Q: What is the starting design, and how does it sit?

A: The target is the bacterial addiction module toxin RelE: MSRIVTFYKTIDGRCPIQYFLDSLPSKVTQKVTWILSLLEDLDVVPSSYFKKLVGTEEIWECRIQFGSNAYRIFCFFVDNSVIVLTHGFIKKSQKIPKYEIEKAEAYRRDFLERRKRHE

The starting minibinder is: DENEEDLKLSDDFLQVYYMVMKEAQAKGLKATEKQAIHLIKKYAKSSTLSSAEKETVAEFVLEDIIAAN

Structure prediction before any mutation:
Amino acid sequence: MSRIVTFYKTIDGRCPIQYFLDSLPSKVTQKVTWILSLLEDLDVVPSSYFKKLVGTEEIWECRIQFGSNAYRIFCFFVDNSVIVLTHGFIKKSQKIPKYEIEKAEAYRRDFLERRKRHE
Amino acid sequence: DENEEDLKLSDDFLQVYYMVMKEAQAKGLKATEKQAIHLIKKYAKSSTLSSAEKETVAEFVLEDIIAAN
Repeated sequence: MSRIVTFYKTIDGRCPIQYFLDSLPSKVTQKVTWILSLLEDLDVVPSSYFKKLVGTEEIWECRIQFGSNAYRIFCFFVDNSVIVLTHGFIKKSQKIPKYEIEKAEAYRRDFLERRKRHE
Repeated sequence: DENEEDLKLSDDFLQVYYMVMKEAQAKGLKATEKQAIHLIKKYAKSSTLSSAEKETVAEFVLEDIIAAN
């Protein structure tokens, strides 16, 4: 079953994930784009590349290694068929910073609240 | 927060994984992540594979998945 990958946008129209992707070297962007196509195409995505964050408000992470850098993209599901990308960052330590998780959770809440307001 | 190092795939193995799992889905075959990774590691002689080697490994892995279904 295929999925649709889409980008979260803030209420003022900014797109944090697009800003992140635009900052990447082209080879990294190519790998990210290919990994995102796996999320769209495969029912079973390897857990080393795509994993639910335990202890969070339904946040998932997409993991991309390129050279010495560990890239992370946070996302969440809508209706099991839509994956909304919130933002990305370079992991600088063994642990994911709490503020990155809190940011993704805030973006998810904003997205879901605004979706409800389309009544 | 913990990585599952035993399920890690090299870039070349990930490409083989994609080829195999996409074809298995198209054929309506059931295959688990663990099964696919095990079979890729069984047939690949190195963690780096040429394009021809990727195709050959994918072919062998898919044949075993078919036989298991």

All structures and outcomes here are computed, not measured. The binder's first helix lays L14, Y17, Y18 and M21 across a greasy target patch formed by W34, L38, L42, V44, P46 and Y49, with polar contacts around the rim. Each mutant is built on and compared with the incumbent, the best design so far.

Q: Binder E2 grazes target R63, and binder K22 grazes target D41 and L42. Does E2D/K22R strengthen, weaken or preserve binding?

A: Roughly preserves it, by this estimate, so the incumbent stays. D2 forms a salt bridge with target R63 but nears the like-charged E61, effects that may cancel.

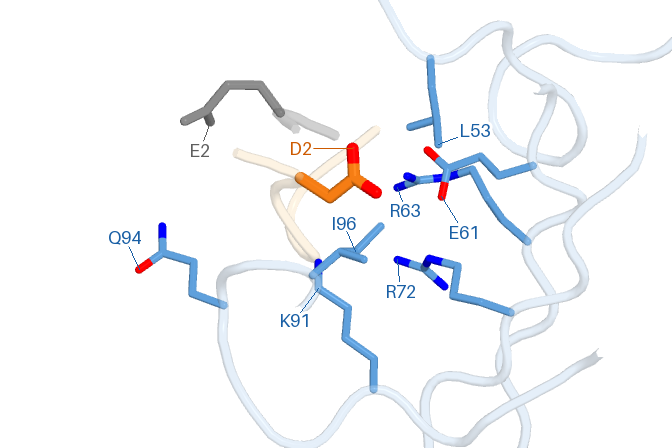
E2D near target E61 and R63, with the old side chain gray, the new one orange and target residues blue. Each close-up shows one of several predicted models, with close polar atoms joined by dashes; the description keeps to bonds found in a majority of the models.

Q: E4 brushes target K51, while E33 packs against target P46 and hydrogen-bonds to S47. What would you expect from E4Q/E33Q?

A: Expect much weaker binding, with no reliable pose. Both replacements remove a negative charge, and an amide may be a poorer partner for S47.

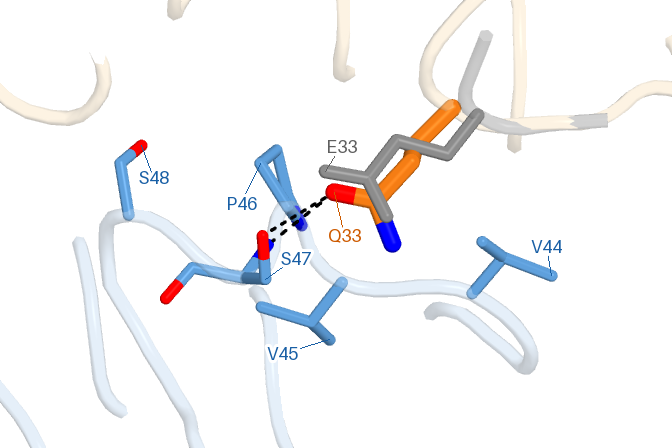
E33Q beside target P46 and S47.

Q: L7 skims target S47 and S48, and L14 rests on target W34, L38, P46 and Y49. Does L7S/L14D hold more firmly than the incumbent?

A: No, far less firmly in the prediction, and its placement is uncertain. Burying aspartate in a greasy patch is probably costly, though L7S may contribute.

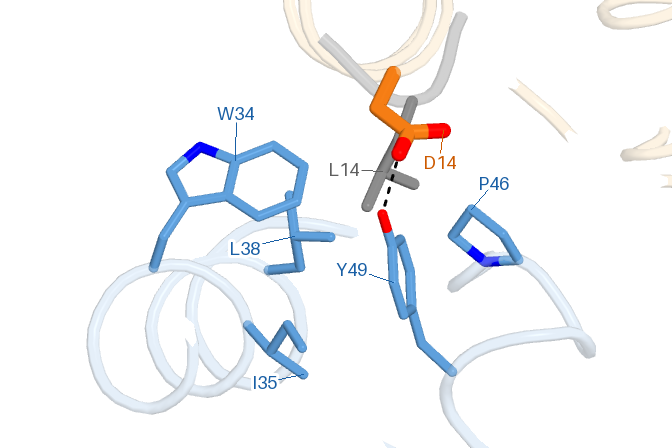
L14D among target W34, L38, P46 and Y49.

Q: S10 lightly touches target Y49, and Q15 leans on target W34. With S10Q/Q15K, is binding predicted to drop?

A: Yes, predicted to drop. Both positions keep their partners, so the contacts don't explain it.

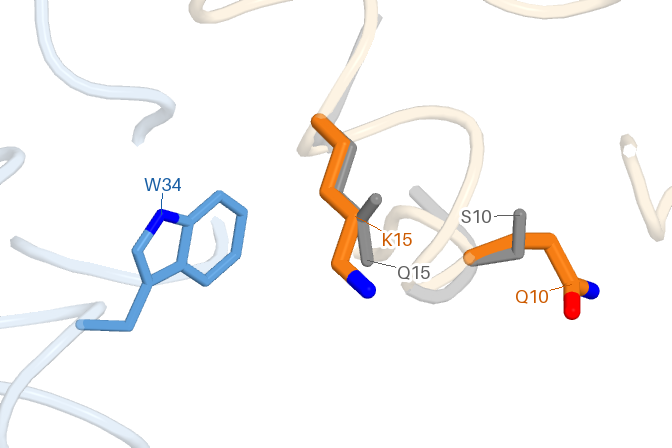
Q15K and S10Q, with target W34.

Q: L9 packs on target P46 and makes a backbone hydrogen bond to Y49. Y17 covers target L42 and P46 and bonds to V44's backbone. True or false: L9T/Y17I changes binding very little.

A: False; predicted binding deteriorates sharply, and no dependable pose emerges. Isoleucine cannot make tyrosine's side-chain hydrogen bond and threonine offers less greasy surface, so either could be responsible.

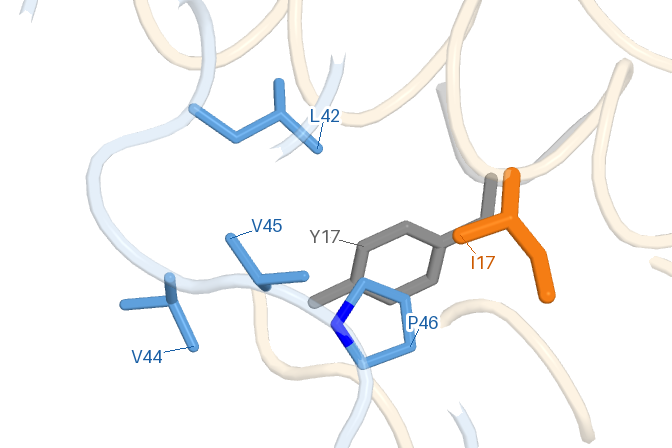
Y17I beside target L42, V44 and P46.

Q: Q15 lies against target W34, and K22 grazes target D41 and L42. What is your estimate for Q15V/K22R?

A: It strengthens binding, by this estimate, and becomes the incumbent. V15 only brushes W34 and R22 keeps the same light contacts, so the gain has no obvious source. K22R's earlier neutral pairing hints at Q15V, without isolating it.

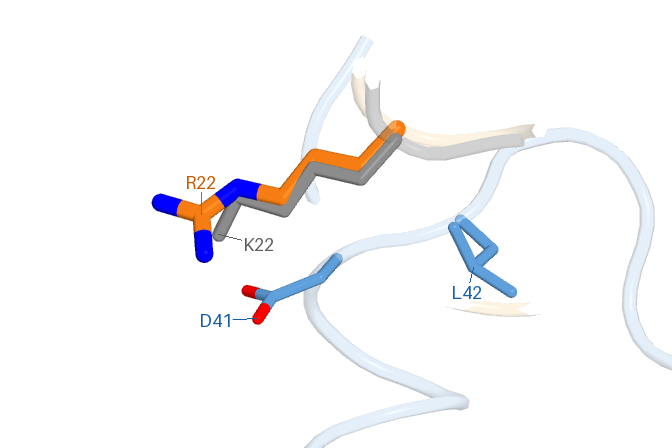
K22R near target D41 and L42.

Q: L9 meets target P46 and Y49, while F13 has no lasting target contact. What would you expect from L9I/F13E?

A: Expect stronger binding; both replacements carry forward. I9 keeps the backbone bond and packs on Y49 as well as P46. Binder D11 gains a hydrogen bond to target Y49 and binder R22 a salt bridge to target D41, although M21 loosens from target V44. Better seating may explain the gain.

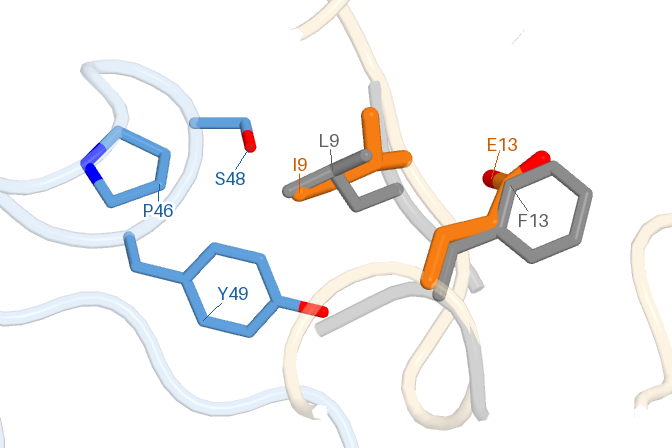
L9I and F13E, with target P46, S48 and Y49.

Q: D11 pairs with target K31 and bonds to Y49. Q25 packs on target L42 and D43 and bonds to the backbone of D41 and D43. Does D11W/Q25L grip more firmly?

A: No, less firmly, as modelled. W11 spreads over target K31, W34, I35 and Y49, but the salt bridges at binder positions 11 and 22 vanish, as do Q25's hydrogen bonds. Extra packing apparently cannot repay those losses.

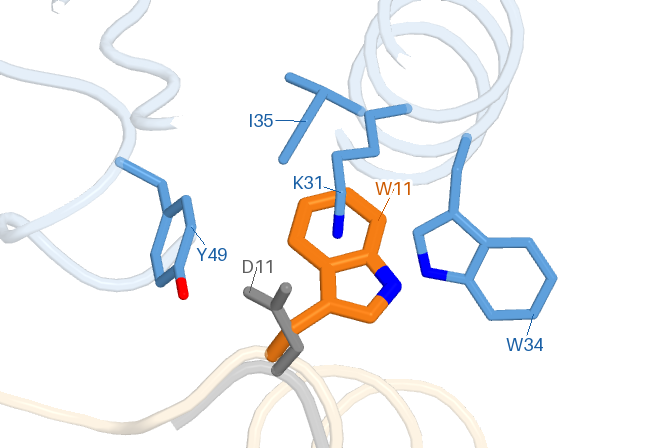
D11W against target K31, W34, I35 and Y49.

Q: Y17 and E33 both contact target P46, bonding to V44 and S47 respectively. Assume Y17W/E33L were introduced. Is binding predicted to drop?

A: Yes, steeply, leaving no trustworthy pose. Leucine cannot replace glutamate's hydrogen bonds, but this mutant alone cannot separate that loss from tryptophan's added bulk.

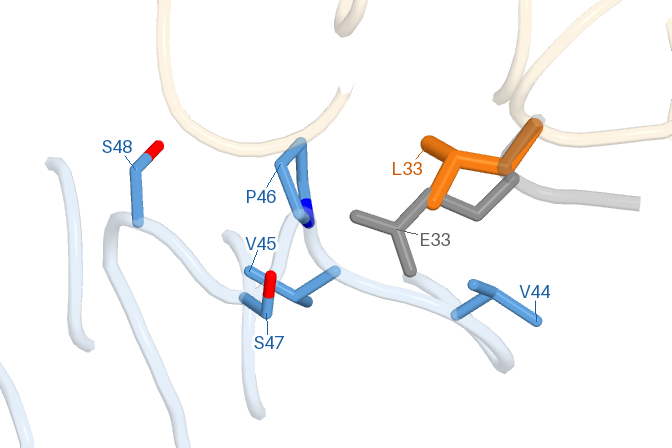
E33L beside target P46 and S47.

Q: E2 now has no steady partner, and E4 brushes target K51. True or false: E2N/E4G changes binding very little.

A: False; computed binding deteriorates. Neither new residue holds a target contact. Losing negative charge near K51 may weaken electrostatic attraction.

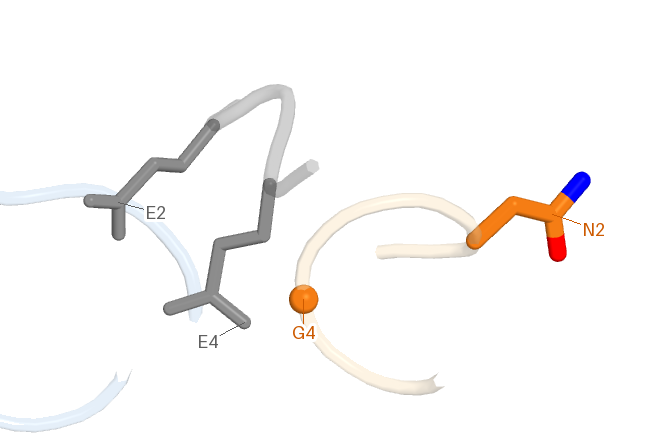
E2N and E4G, with no target residue close enough to draw.

Q: S10 skims target Y49, and R22 pairs with target D41. Does S10I/R22Y strengthen, weaken or preserve binding?

A: Weakens it greatly, by this estimate, and the pose is unresolved. Tyrosine cannot keep the salt bridge, and isoleucine may disturb the loop beside Y49.

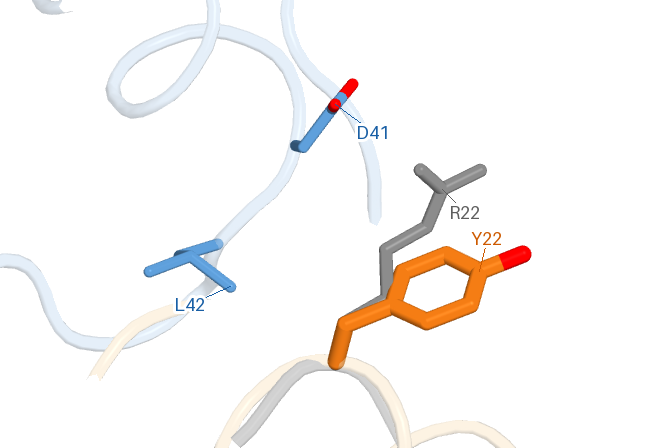
R22Y laid onto the earlier pose, near target D41 and L42.

Q: E5 has no regular contact, while L14 sits on target L38, P46 and Y49. What would you expect from E5D/L14A?

A: Expect roughly unchanged binding, so neither replacement is kept. A14 packs on target W34 and Y49, and I9's backbone bond moves from target Y49 to S48. The interface seems able to settle around a smaller nonpolar residue.

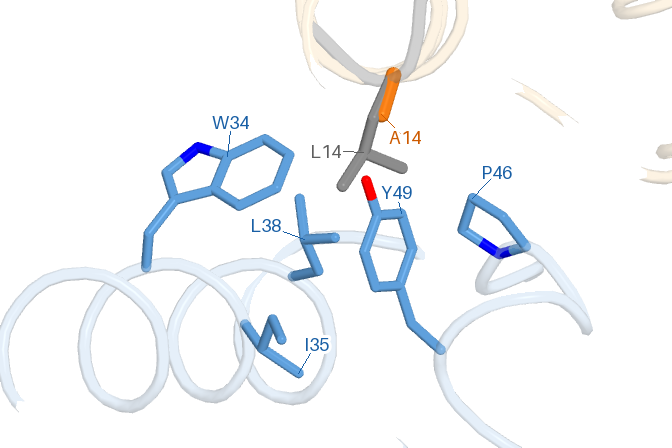
L14A among target W34, L38, P46 and Y49.

Q: E5 is still unpartnered, and Q25 bonds to the target backbone at D41 and D43. Does E5G/Q25K bind more firmly than the incumbent?

A: No, much less firmly, by prediction. K25 forms a salt bridge with target D43 and bonds to the backbone of M1 and D41, but binder R22 loses its salt bridge and E33 its packing on target S47. The new pairing may come at its neighbours' expense, and glycine may loosen the loop.

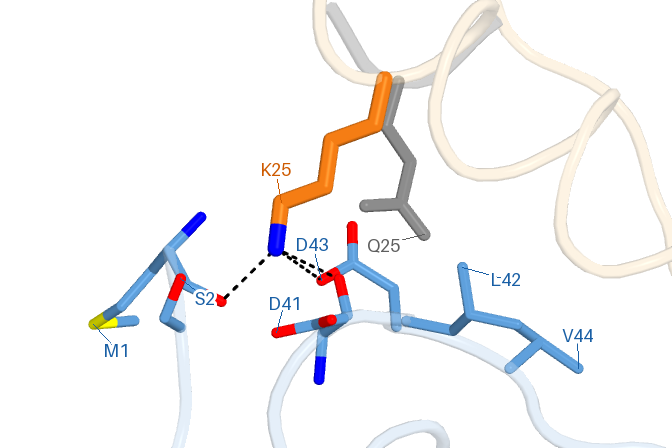
Q25K near target M1, D41 and D43.

Q: M21 lightly touches target L42 and V44, and E5 has no steady contact. With E5V/M21L, is binding predicted to drop?

A: Yes, heavily, with no convincing pose. Such slight contacts explain little, though branched leucine may fit worse than flexible methionine.

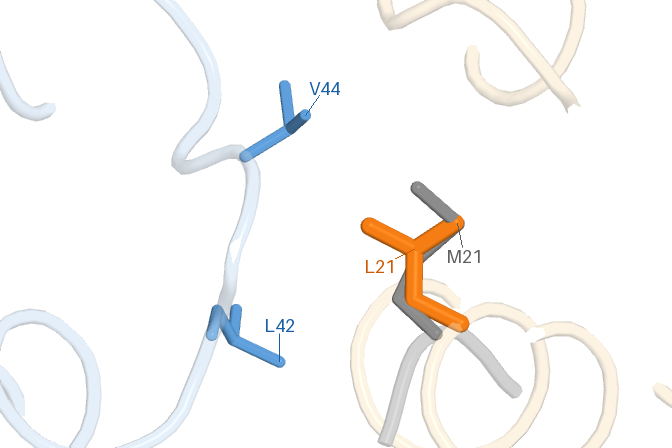
M21L beside target L42 and V44.

Q: N3 has no stable partner, and E4 grazes target K51. True or false: N3D/E4F changes binding very little.

A: False; modelled binding deteriorates. D3 forms a salt bridge with K51, while F4 finds no lasting contact. Moving the acid one position apparently fails to compensate.

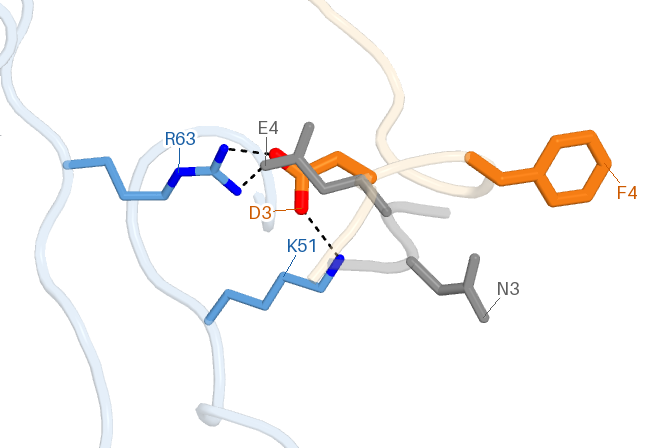
N3D and E4F, with target K51 and R63.

Q: I9 packs on target P46 and Y49, and N69 makes no steady contact. What is your estimate for I9L/N69Q?

A: Binding is about preserved, by this estimate, and the incumbent stands. L9 keeps P46 and the backbone bond. Binder M21 regains target V44, while D11 loses its bond to target Y49 and L14 its packing on P46. Either isomer seems to serve, so the earlier gain cannot be credited to L9I alone.

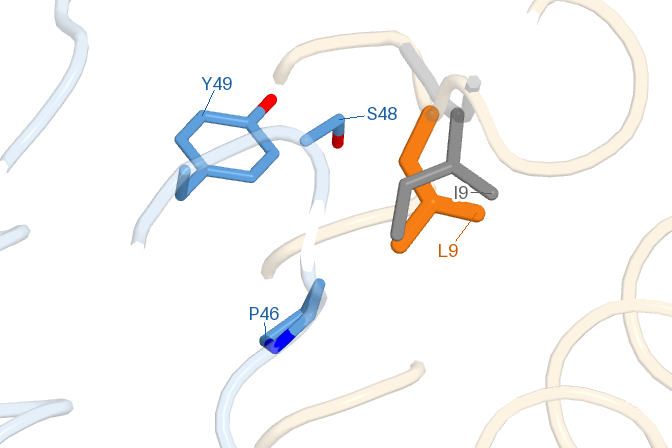
I9L beside target P46, S48 and Y49.

Q: Y17 covers target L42 and P46 and bonds to V44's backbone, while F60 has no persistent contact. What would you expect from Y17W/F60N?

A: Expect stronger binding, making this the incumbent. W17 keeps the hydrogen bond and packs along target V44, V45 and P46, while binder S10 and D11 gain backbone bonds to target Y49. The broader ring plausibly helps, though F60N's share is unknown. This also points to E33L as the trouble in Y17W/E33L.

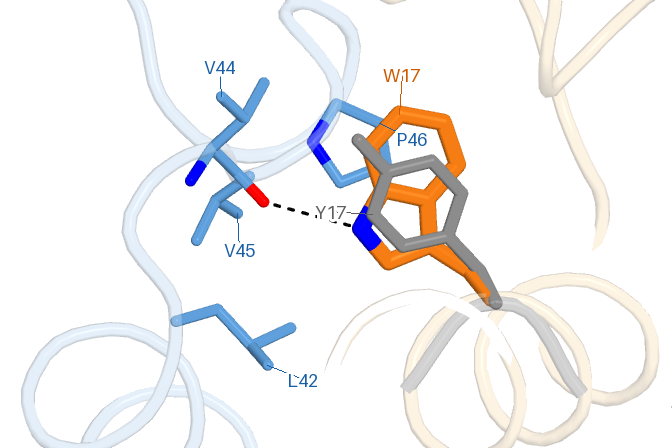
Y17W beside target V44, V45 and P46.

Q: D11 engages target K31 and Y49, and L14 rests on target L38, P46 and Y49. Does D11E/L14Y hold more firmly?

A: No, far less firmly in the prediction, without a credible pose. Tyrosine may overfill the space at 14, and the longer acid may misalign the contacts at 11.

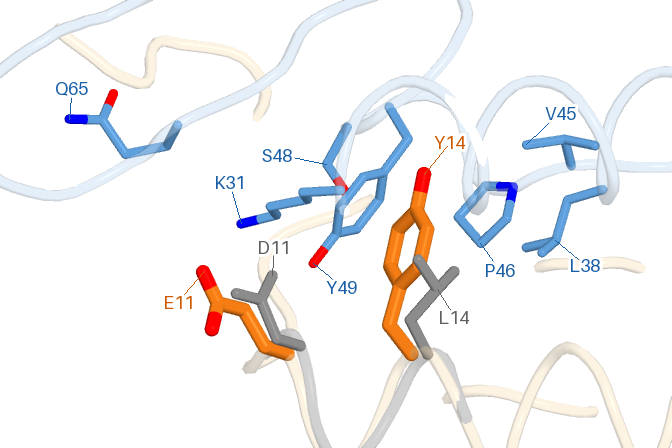
L14Y and D11E laid onto the earlier pose, with target K31, L38, P46 and Y49.

Q: Which design comes out best?

A: The one carrying L9I/F13E/Q15V/Y17W/K22R/F60N, with a confidently modelled interface and far better predicted binding than the start: DENEEDLKISDDELVVWYMVMREAQAKGLKATEKQAIHLIKKYAKSSTLSSAEKETVAENVLEDIIAAN

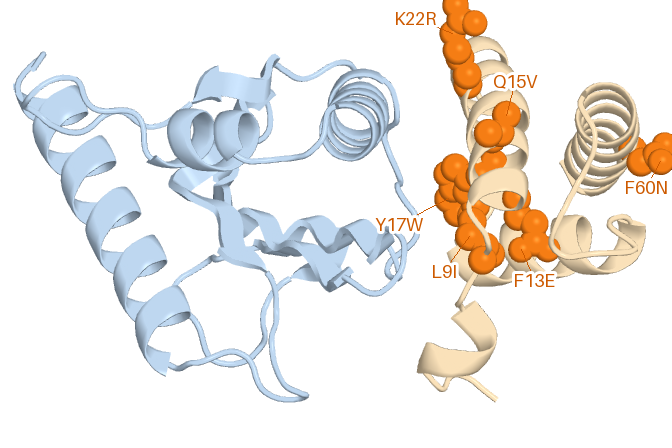
The final complex, with the target pale blue, the binder pale orange and changed side chains as orange spheres.

Q: What does this target want from a binder?

A: The predictions favor a nonpolar center with a well-matched polar rim, though paired replacements make single-position lessons tentative. In the center, binder position 17 suits an aromatic ring that can donate a hydrogen bond to target V44's backbone. Position 9 takes isoleucine or leucine against target P46, and position 14 a modest nonpolar side chain, leucine or alanine. M21 meets target L42, as does Y18, which also bonds to target D41 but is never varied.

At the rim, the predictions favor binder E4 for target K51, D11 for K31 and Y49, Q25 for the backbone of D41 and D43, and E33 for S47. They argue against charge or extra bulk at 14, and against trading these polar partners for greasy side chains.